The surface covered by the binder, a nanobody, lay on Corynebacterium shikimate kinase. It comprised parts of several helices, the adjoining loops and a piece of strand, and it presented many acidic side chains along with exposed backbone.

Target sequence: MSKPRIVLVGPPGAGKTTVGRRLASTLSLQFVDTDQLIEEQYGTACGEVFSSLGEEQFRVAERAQVKKALAGSGVVSVGGGAVTTEETRELFADHTVVWLDVSDEVGFSRTSAAGTRPVLEADDPQKHYAELLASRRDWYREVSTYHVGTDGKRPSALVAEILELISRD

Starting nanobody: QVQLQESGGGLVQAGGSLRLSCAVSGIVDNIKKMYWYRQAPGKQRELVAIIDSEGSIYYADSAKGRFTISRDNTKNTVYLQMDNLKPEDTAVYYCNARSRGRSYWGQGTQVTVSS

A model of the two together, with the target as the first chain:
């Protein structure tokens, strides 16, 4: 029965997509991004899907795509909000999960520069990002096998660190 | 190949204490984290505490200040010391071990706190 070699979790701006693609390339595996699977399902950008469905229905769609991705192979990047759903958190228990962590400041800076998500269009986006991260940190901790801080590290260094962690065991 | 056996549950009056044990047997060297969860009748299972292989500890809000998770590596046993127990702590308590790519559950031990 196939399982992903690595599952990446973490907040927006932690570098899951960049690091995940590089890991998949290095390991000669496919890369799967659950936000992209949602985009393919609905035919539009993930932020638009979130706005159209509302959060509750988005999380239902997200759980389905996470479950599907976890039944496959490769390297899986999981959308930053997926851990908010208890049933989704339960899916990670039998997987190798790497939590890519980021400070409030660095994570906010990366998400602001990369574009707009509905959560970052609040009245005080930096405060809102910090509250988002604080509300989810314990869930990232619960589901993860390994914890990797990303501040001040290049993607190549993160890839090397993750490969070393998974090869030791 | 990893088996978990909880013990130490029972009936206790409010304000009392219990010490739960989770004996771990089998191939234990790949275990990265040990968890205590609890489940009251009709409710979802909830996290109580985590201890990782490096000794880092996390407590859920319901456990902070009253419960202590610890590990005895010489006996391959994880403990949950529960003090100042309240009727709302009544639940089946489960230990859970997670390794890379696998998880294992014990059968649970009943804790009943009477008022």
């Amino acid at each position: 029965m196939s399982k992903p070699r690595i599952v990446l979790v973490g907040p927006p701006g932690a570098g899951k997509t960049t690091v995940g693609r590089r890991l998949a390339s290095t390991l000669s595996l496919q890369f799967v991004d659950t936000d992209q699977l949602i985009e393919e399902q609905y035919g539009t950008a993930c932020g638009e899907v979130f706005s159209s469905l509302g959060e509750e229905q988005f999380r239902v769609a997200e759980r389905a795509q996470v479950k599907k991705a976890l039944a496959g192979s490769g390297v899986v990047s999981v959308g930053g909000g997926a851990v908010t759903t208890e049933e989704t958190r339960e899916l990670f228990a039998d997987h190798t999960v790497v939590w890519l962590d980021v400070s409030d400041e660095v994570g906010f800076s990366r998400t602001s520069a990369a574009g707009t998500r509905p959560v970052l269009e609040a009245d005080d986006p930096q405060k809102h990002y910090a509250e988002l991260l604080a509300s989810r940190r314990d869930w990232y901790r619960e589901v993860s096998t390994y914890h990797v801080g990303t501040d001040g590290k290049r993607p190549s260094a993160l890839v090397a660190e993750i490969l070393e962690l998974i090869s030791r065991d | 190949q990893v088996q978990l056996q909880e013990s130490g549950g029972g009936l206790v009056q409010a304000g009392g204490s219990l010490r739960l044990s989770c004996a771990v047997s089998g191939i234990v060297d790949n275990i990265k984290k040990m968890y205590w969860y609890r489940q009251a009748p009709g409710k979802q299972r909830e996290l109580v505490a985590i201890i990782d292989s490096e000794g880092s500890i996390y407590y859920a809000d319901s456990a902070k200040g009253r419960f202590t998770i610890s590990r005895d590596n010489t006996k391959n046993t994880v403990y949950l010391q529960m003090d100042n127990l309240k009727p709302e702590d009544t639940a089946v308590y489960y230990c859970n071990a997670r390794s890379r790519g696998r998880s294992y559950w014990g059968q649970g031990t009943q804790v009943t706190v009477s008022s």

Binding was never measured, and every structure and outcome here is a computed prediction. Each mutant was made from the best nanobody so far, called the parent sequence, and compared with it.

## Mutant 1: position 32

With Lys32 to Phe in CDR1, the binder was predicted to rank below the parent sequence. The lysine had lain against target Thr145, Tyr146 and Asp169, forming a salt bridge with the aspartate. Phenylalanine found no lasting contact, perhaps because its rigid ring fitted poorly. Binder Gln44 also lost hold of target Glu86, and the mutation was discarded.

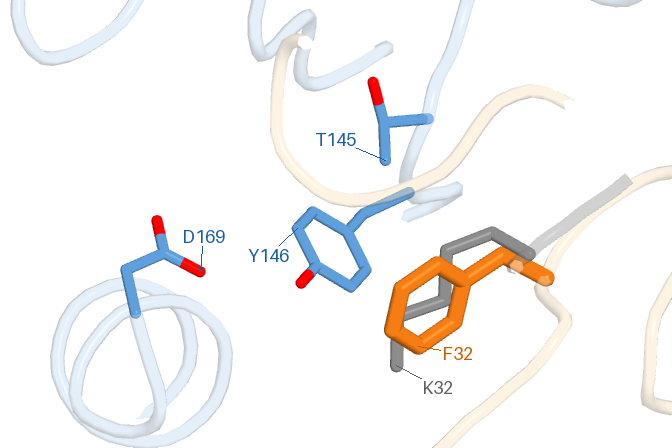
Lys32 to Phe, with the old side chain gray, the new one orange, and target Thr145, Tyr146 and Asp169 blue. Dashes in these pictures mark polar contacts in a single prediction; the description keeps to bonds found in a majority of the models.

## Mutant 2: positions 98 and 102

Bearing Arg98 to Glu and Arg102 to Lys in CDR3, the binder was predicted to bind far less strongly. Arg98 had rested on target Ala93 and hydrogen-bonded to the Glu142 backbone, whereas Arg102 had only grazed the target. The mutant could not be placed reliably and was dropped. A carboxylate might be repelled by this acidic surface, although the mutations were not separated.

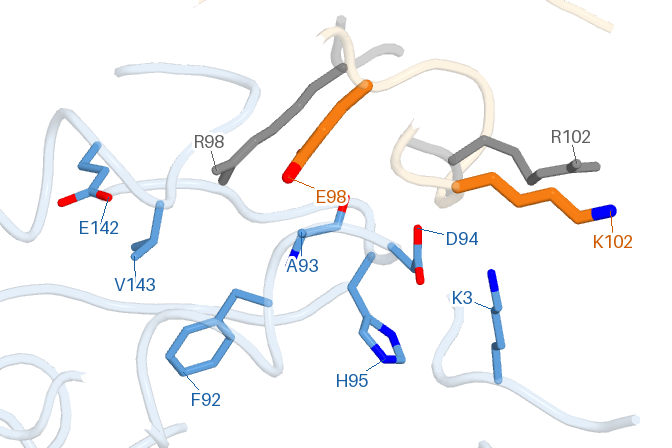
Arg98 to Glu and Arg102 to Lys, laid onto the parent's pose near target Ala93, Asp94 and Glu142.

## Mutant 3: position 98

Against the parent sequence, the Arg98 to Tyr mutant lost heavily on predicted affinity. This mutation alone left the binding orientation uncertain. Arginine's reach toward the target Glu142 backbone and its positive charge probably mattered, and it was retained.

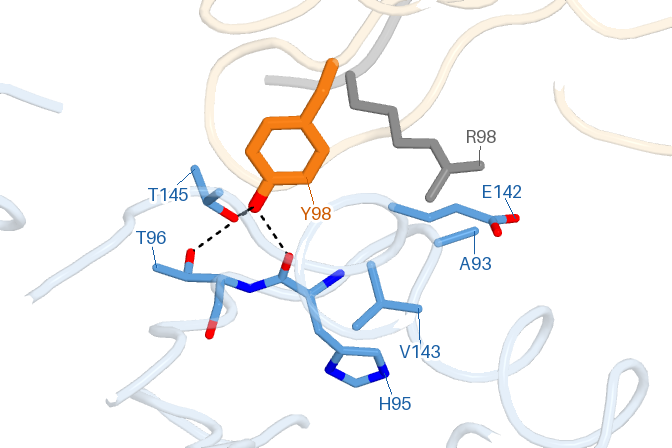
Arg98 to Tyr, with target Ala93, Glu142 and Val143.

## Mutant 4: positions 98 and 101

Modeling suggested that Arg98 to Phe with Gly101 to Leu greatly loosened binding. The glycine's backbone had hydrogen-bonded to target Lys3 and Thr96, but the mutant gave no trustworthy complex. Phenylalanine's side chain cannot donate a hydrogen bond, and leucine may have strained CDR3. Neither was kept.

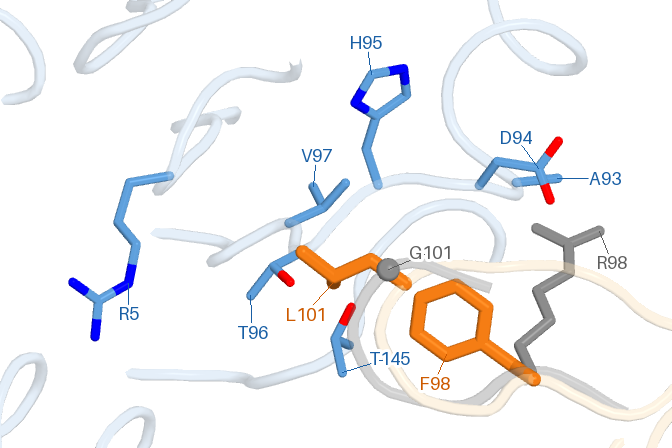
Arg98 to Phe and Gly101 to Leu, laid onto the parent's pose near target Ala93 and Thr96.

## Mutant 5: position 100

The sequence containing Arg100 to Phe was predicted to bind about as tightly as its parent, which stayed in place. This CDR3 arginine had touched target Thr96 and hydrogen-bonded to the backbone of Ile166 and Asp169. Phenylalanine instead lay against target Tyr146, Ile166 and Asp169, suggesting that packing could replace those polar contacts.

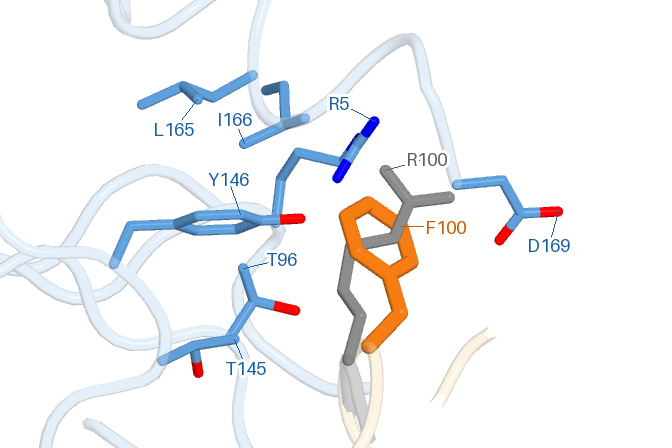
Arg100 to Phe, with target Thr96, Tyr146, Ile166 and Asp169.

## Mutant 6: positions 32 and 58

Lys32 to Leu was combined with Tyr58 to Phe, and predicted affinity increased. Leucine gave up the salt bridge to target Asp169 but stayed against Tyr146, a suitable partner for a nonpolar side chain. In CDR2, Phe58 still covered target Asp138 and Arg141, without tyrosine's hydrogen bond to Asp138. This comparison could not apportion the gain, and both mutations entered the parent sequence.

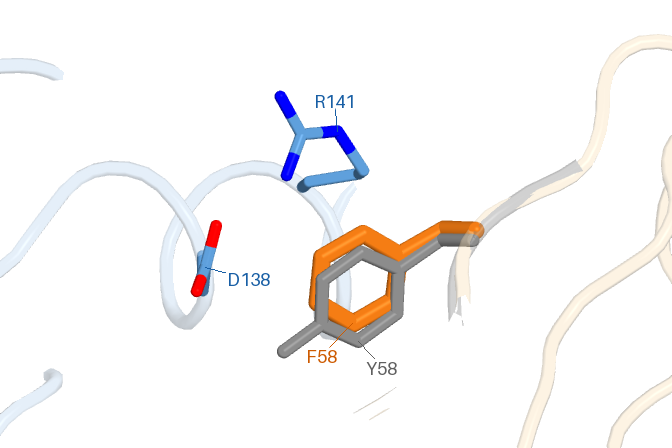
Tyr58 to Phe, with target Asp138 and Arg141.

## Mutant 7: position 32

With Leu32 to Phe, the binder ranked far below the new parent sequence in the prediction. The side chain slipped away from target Tyr146, and binder Arg100 and Ser103 lost hydrogen bonds to target Tyr146 and Asp94, respectively. Again the ring seemed ill suited to the site, and leucine remained.

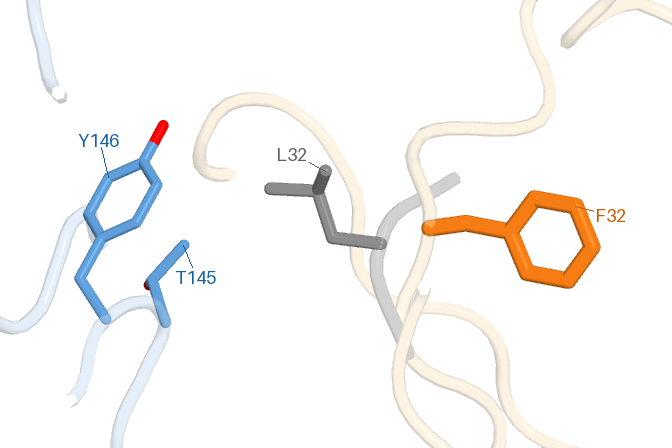
Leu32 to Phe, with target Thr145 and Tyr146.

## Mutant 8: position 33

Bearing Lys33 to Arg in CDR1, the binder was expected to bind much less strongly. Both residues were positive and both hydrogen-bonded to the backbone of target Arg141 and Ser144, so the contacts did not explain the loss. Lysine was kept.

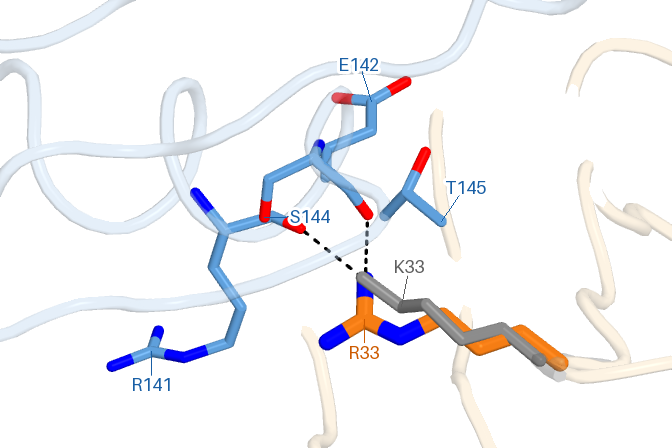
Lys33 to Arg, with target Arg141 and Ser144.

## Mutant 9: positions 35 and 100

The mutant with Tyr35 to Leu and Arg100 to Lys lost by a wide margin on computed affinity. Tyr35, in CDR1, had pressed against target Glu142 and hydrogen-bonded to its backbone, whereas the shorter leucine scarcely reached it. Lys100 exchanged arginine's hydrogen bond to target Tyr146 and salt bridge with Asp169 for bonds to the backbone of Ile166 and Arg168. Either mutation could have been costly, and both were discarded.

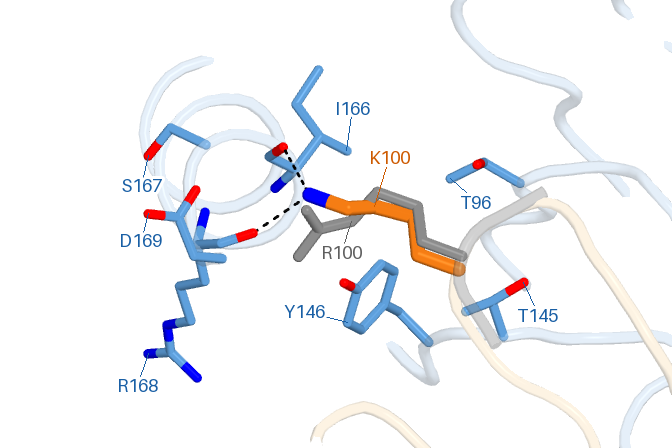
Arg100 to Lys, with target Tyr146, Ile166, Arg168 and Asp169.

## Mutant 10: position 101

The modeled complex suggested that Gly101 to His left binding essentially unchanged. Histidine preserved the backbone hydrogen bond to target Lys3 and bonded to Thr96 through its side chain. Binder Arg98 shifted from the backbone of target Glu142 to that of Phe92 and His95. The loop apparently accommodated a larger residue, but with no gain, glycine stayed.

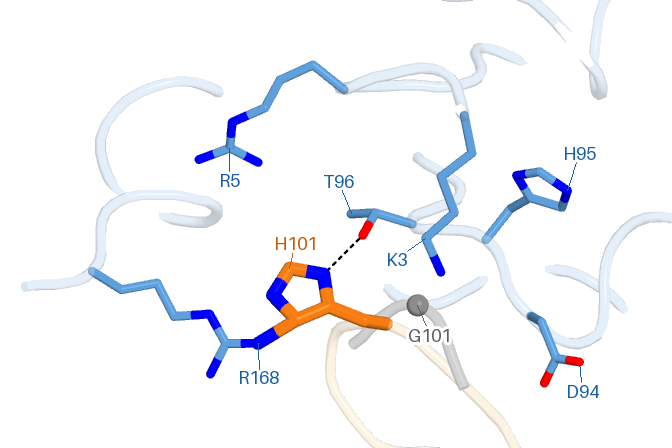
Gly101 to His, with target Lys3, His95 and Thr96.

## Mutant 11: positions 58 and 103

The sequence containing Phe58 to Trp and Ser103 to Ala was predicted to bind more loosely. Tryptophan kept the packing against target Asp138 and Arg141 and added a hydrogen bond to Asp138. In CDR3, alanine retained the backbone bond to target Asp94 but lost the one made by serine's hydroxyl. That loss or the bulkier ring may have been responsible, and neither mutation was adopted.

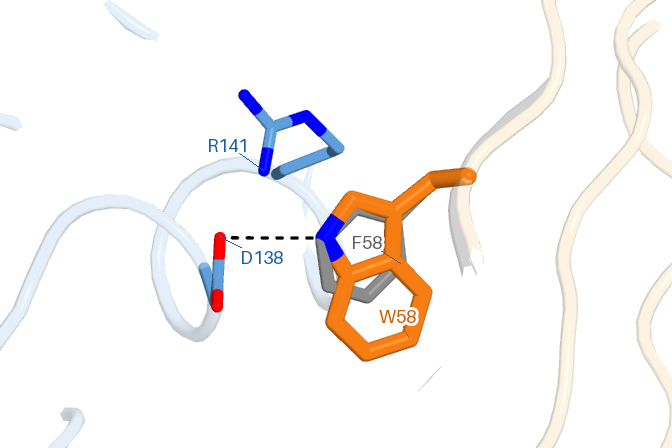
Phe58 to Trp, with target Asp138 and Arg141.

## Mutant 12: positions 98 and 100

Arg98 to Met was paired with Arg100 to Asn, and predicted affinity fell sharply. The arginines had engaged the backbone of target Glu142 and the charge of Asp169, respectively. Without them no dependable binding mode emerged, as with every earlier replacement of Arg98, although Asn100 may have contributed. The parent sequence stood.

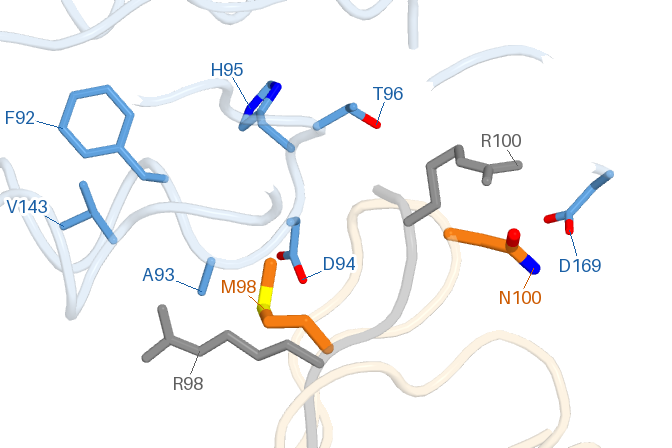
Arg98 to Met and Arg100 to Asn, laid onto the parent's pose near target Ala93, Thr96 and Asp169.

## Mutant 13: position 32

With Leu32 to Pro, the binder was predicted to rank far below the parent sequence. Proline did not maintain contact with target Tyr146, while binder Arg100 lost its bonds to target Tyr146 and Asp169. The residue may have been too short or may have distorted CDR1, and it was rejected.

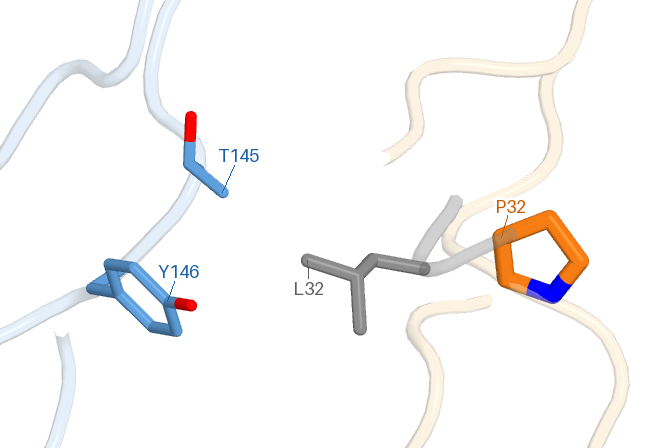
Leu32 to Pro, with target Thr145 and Tyr146.

## Mutant 14: positions 35 and 100

Bearing Tyr35 to Arg and Arg100 to Ser, the binder had much weaker predicted binding. The mutations removed the ring beside target Glu142 and the partner for Asp169. The complex was too uncertain to show new contacts or which loss mattered more, and the mutant was dropped.

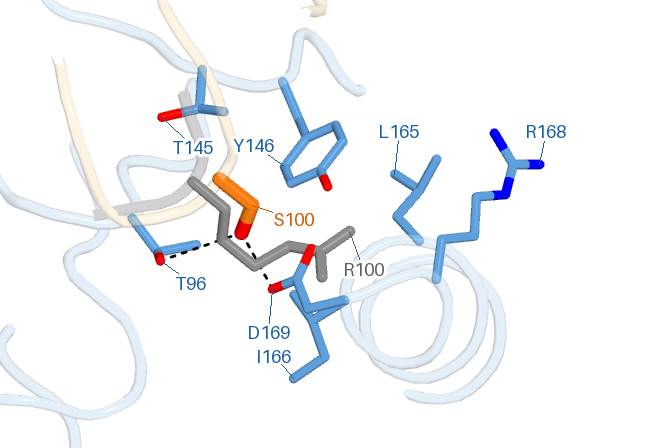
Arg100 to Ser, with target Thr96, Tyr146 and Asp169.

## Mutant 15: position 100

Against the parent sequence, the Arg100 to Pro mutant won on predicted affinity. Proline surrendered the hydrogen bond to target Tyr146 and the salt bridge with Asp169, settling instead against Thr145 and Asp169. Because its ring restricts the backbone, it may have held CDR3 in a shape suited to binding. Pro100 joined the parent sequence.

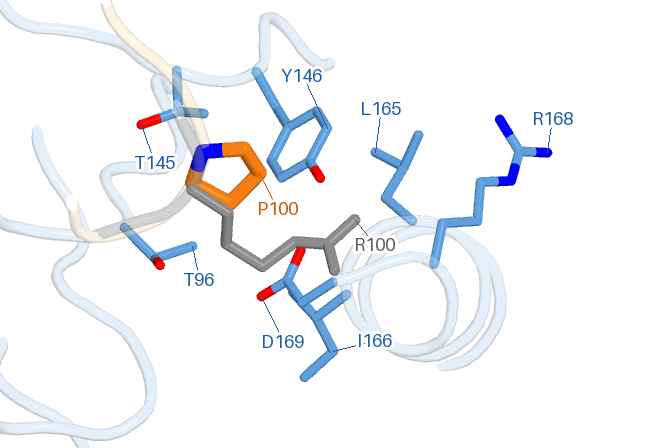
Arg100 to Pro, with target Thr145, Tyr146 and Asp169.

## Mutant 16: position 58

The modeled complex suggested that Phe58 to Tyr did not appreciably change binding. The restored hydroxyl again hydrogen-bonded to target Asp138, and the ring still covered Asp138 and Arg141. Phenylalanine was kept. The tie pointed to Leu32 as the likelier source of the gain in mutant 6, although Pro100 was now present.

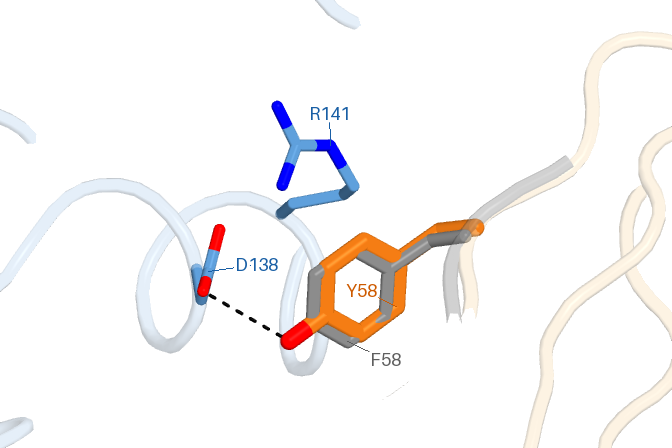
Phe58 to Tyr, with target Asp138 and Arg141.

## What the predictions favored

The best design carried Lys32 to Leu, Tyr58 to Phe and Arg100 to Pro. It ranked far above the starting nanobody in predicted binding, with a confidently modeled interface.

Final sequence: QVQLQESGGGLVQAGGSLRLSCAVSGIVDNILKMYWYRQAPGKQRELVAIIDSEGSIFYADSAKGRFTISRDNTKNTVYLQMDNLKPEDTAVYYCNARSPGRSYWGQGTQVTVSS

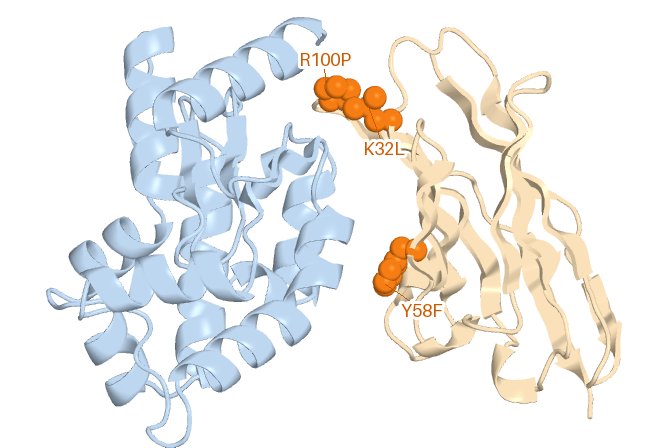
The final complex, with the target pale blue, the binder pale orange and the mutated side chains as orange spheres.

The predictions favored a binder that supplied hydrogen bonds to the target backbone from Arg141 to Ser144, through binder Lys33, Arg98 and probably Tyr35. Framework Tyr37 and Leu47 also met target Glu142, and framework Gln44 met target Glu86, but none was varied. Around this center, the preferred binder had leucine at 32 against target Tyr146, phenylalanine or tyrosine at 58, and proline at 100. Glycine or histidine served at 101, and serine at 103 seemed worth keeping beside target Asp94.

The predictions argued against replacing binder Arg98, exchanging Lys33 even for arginine, or placing phenylalanine or proline at 32. Although the surface was acidic, salt bridges to target Asp169 appeared dispensable, and compact nonpolar side chains, Leu32 and Pro100, were favored at that edge.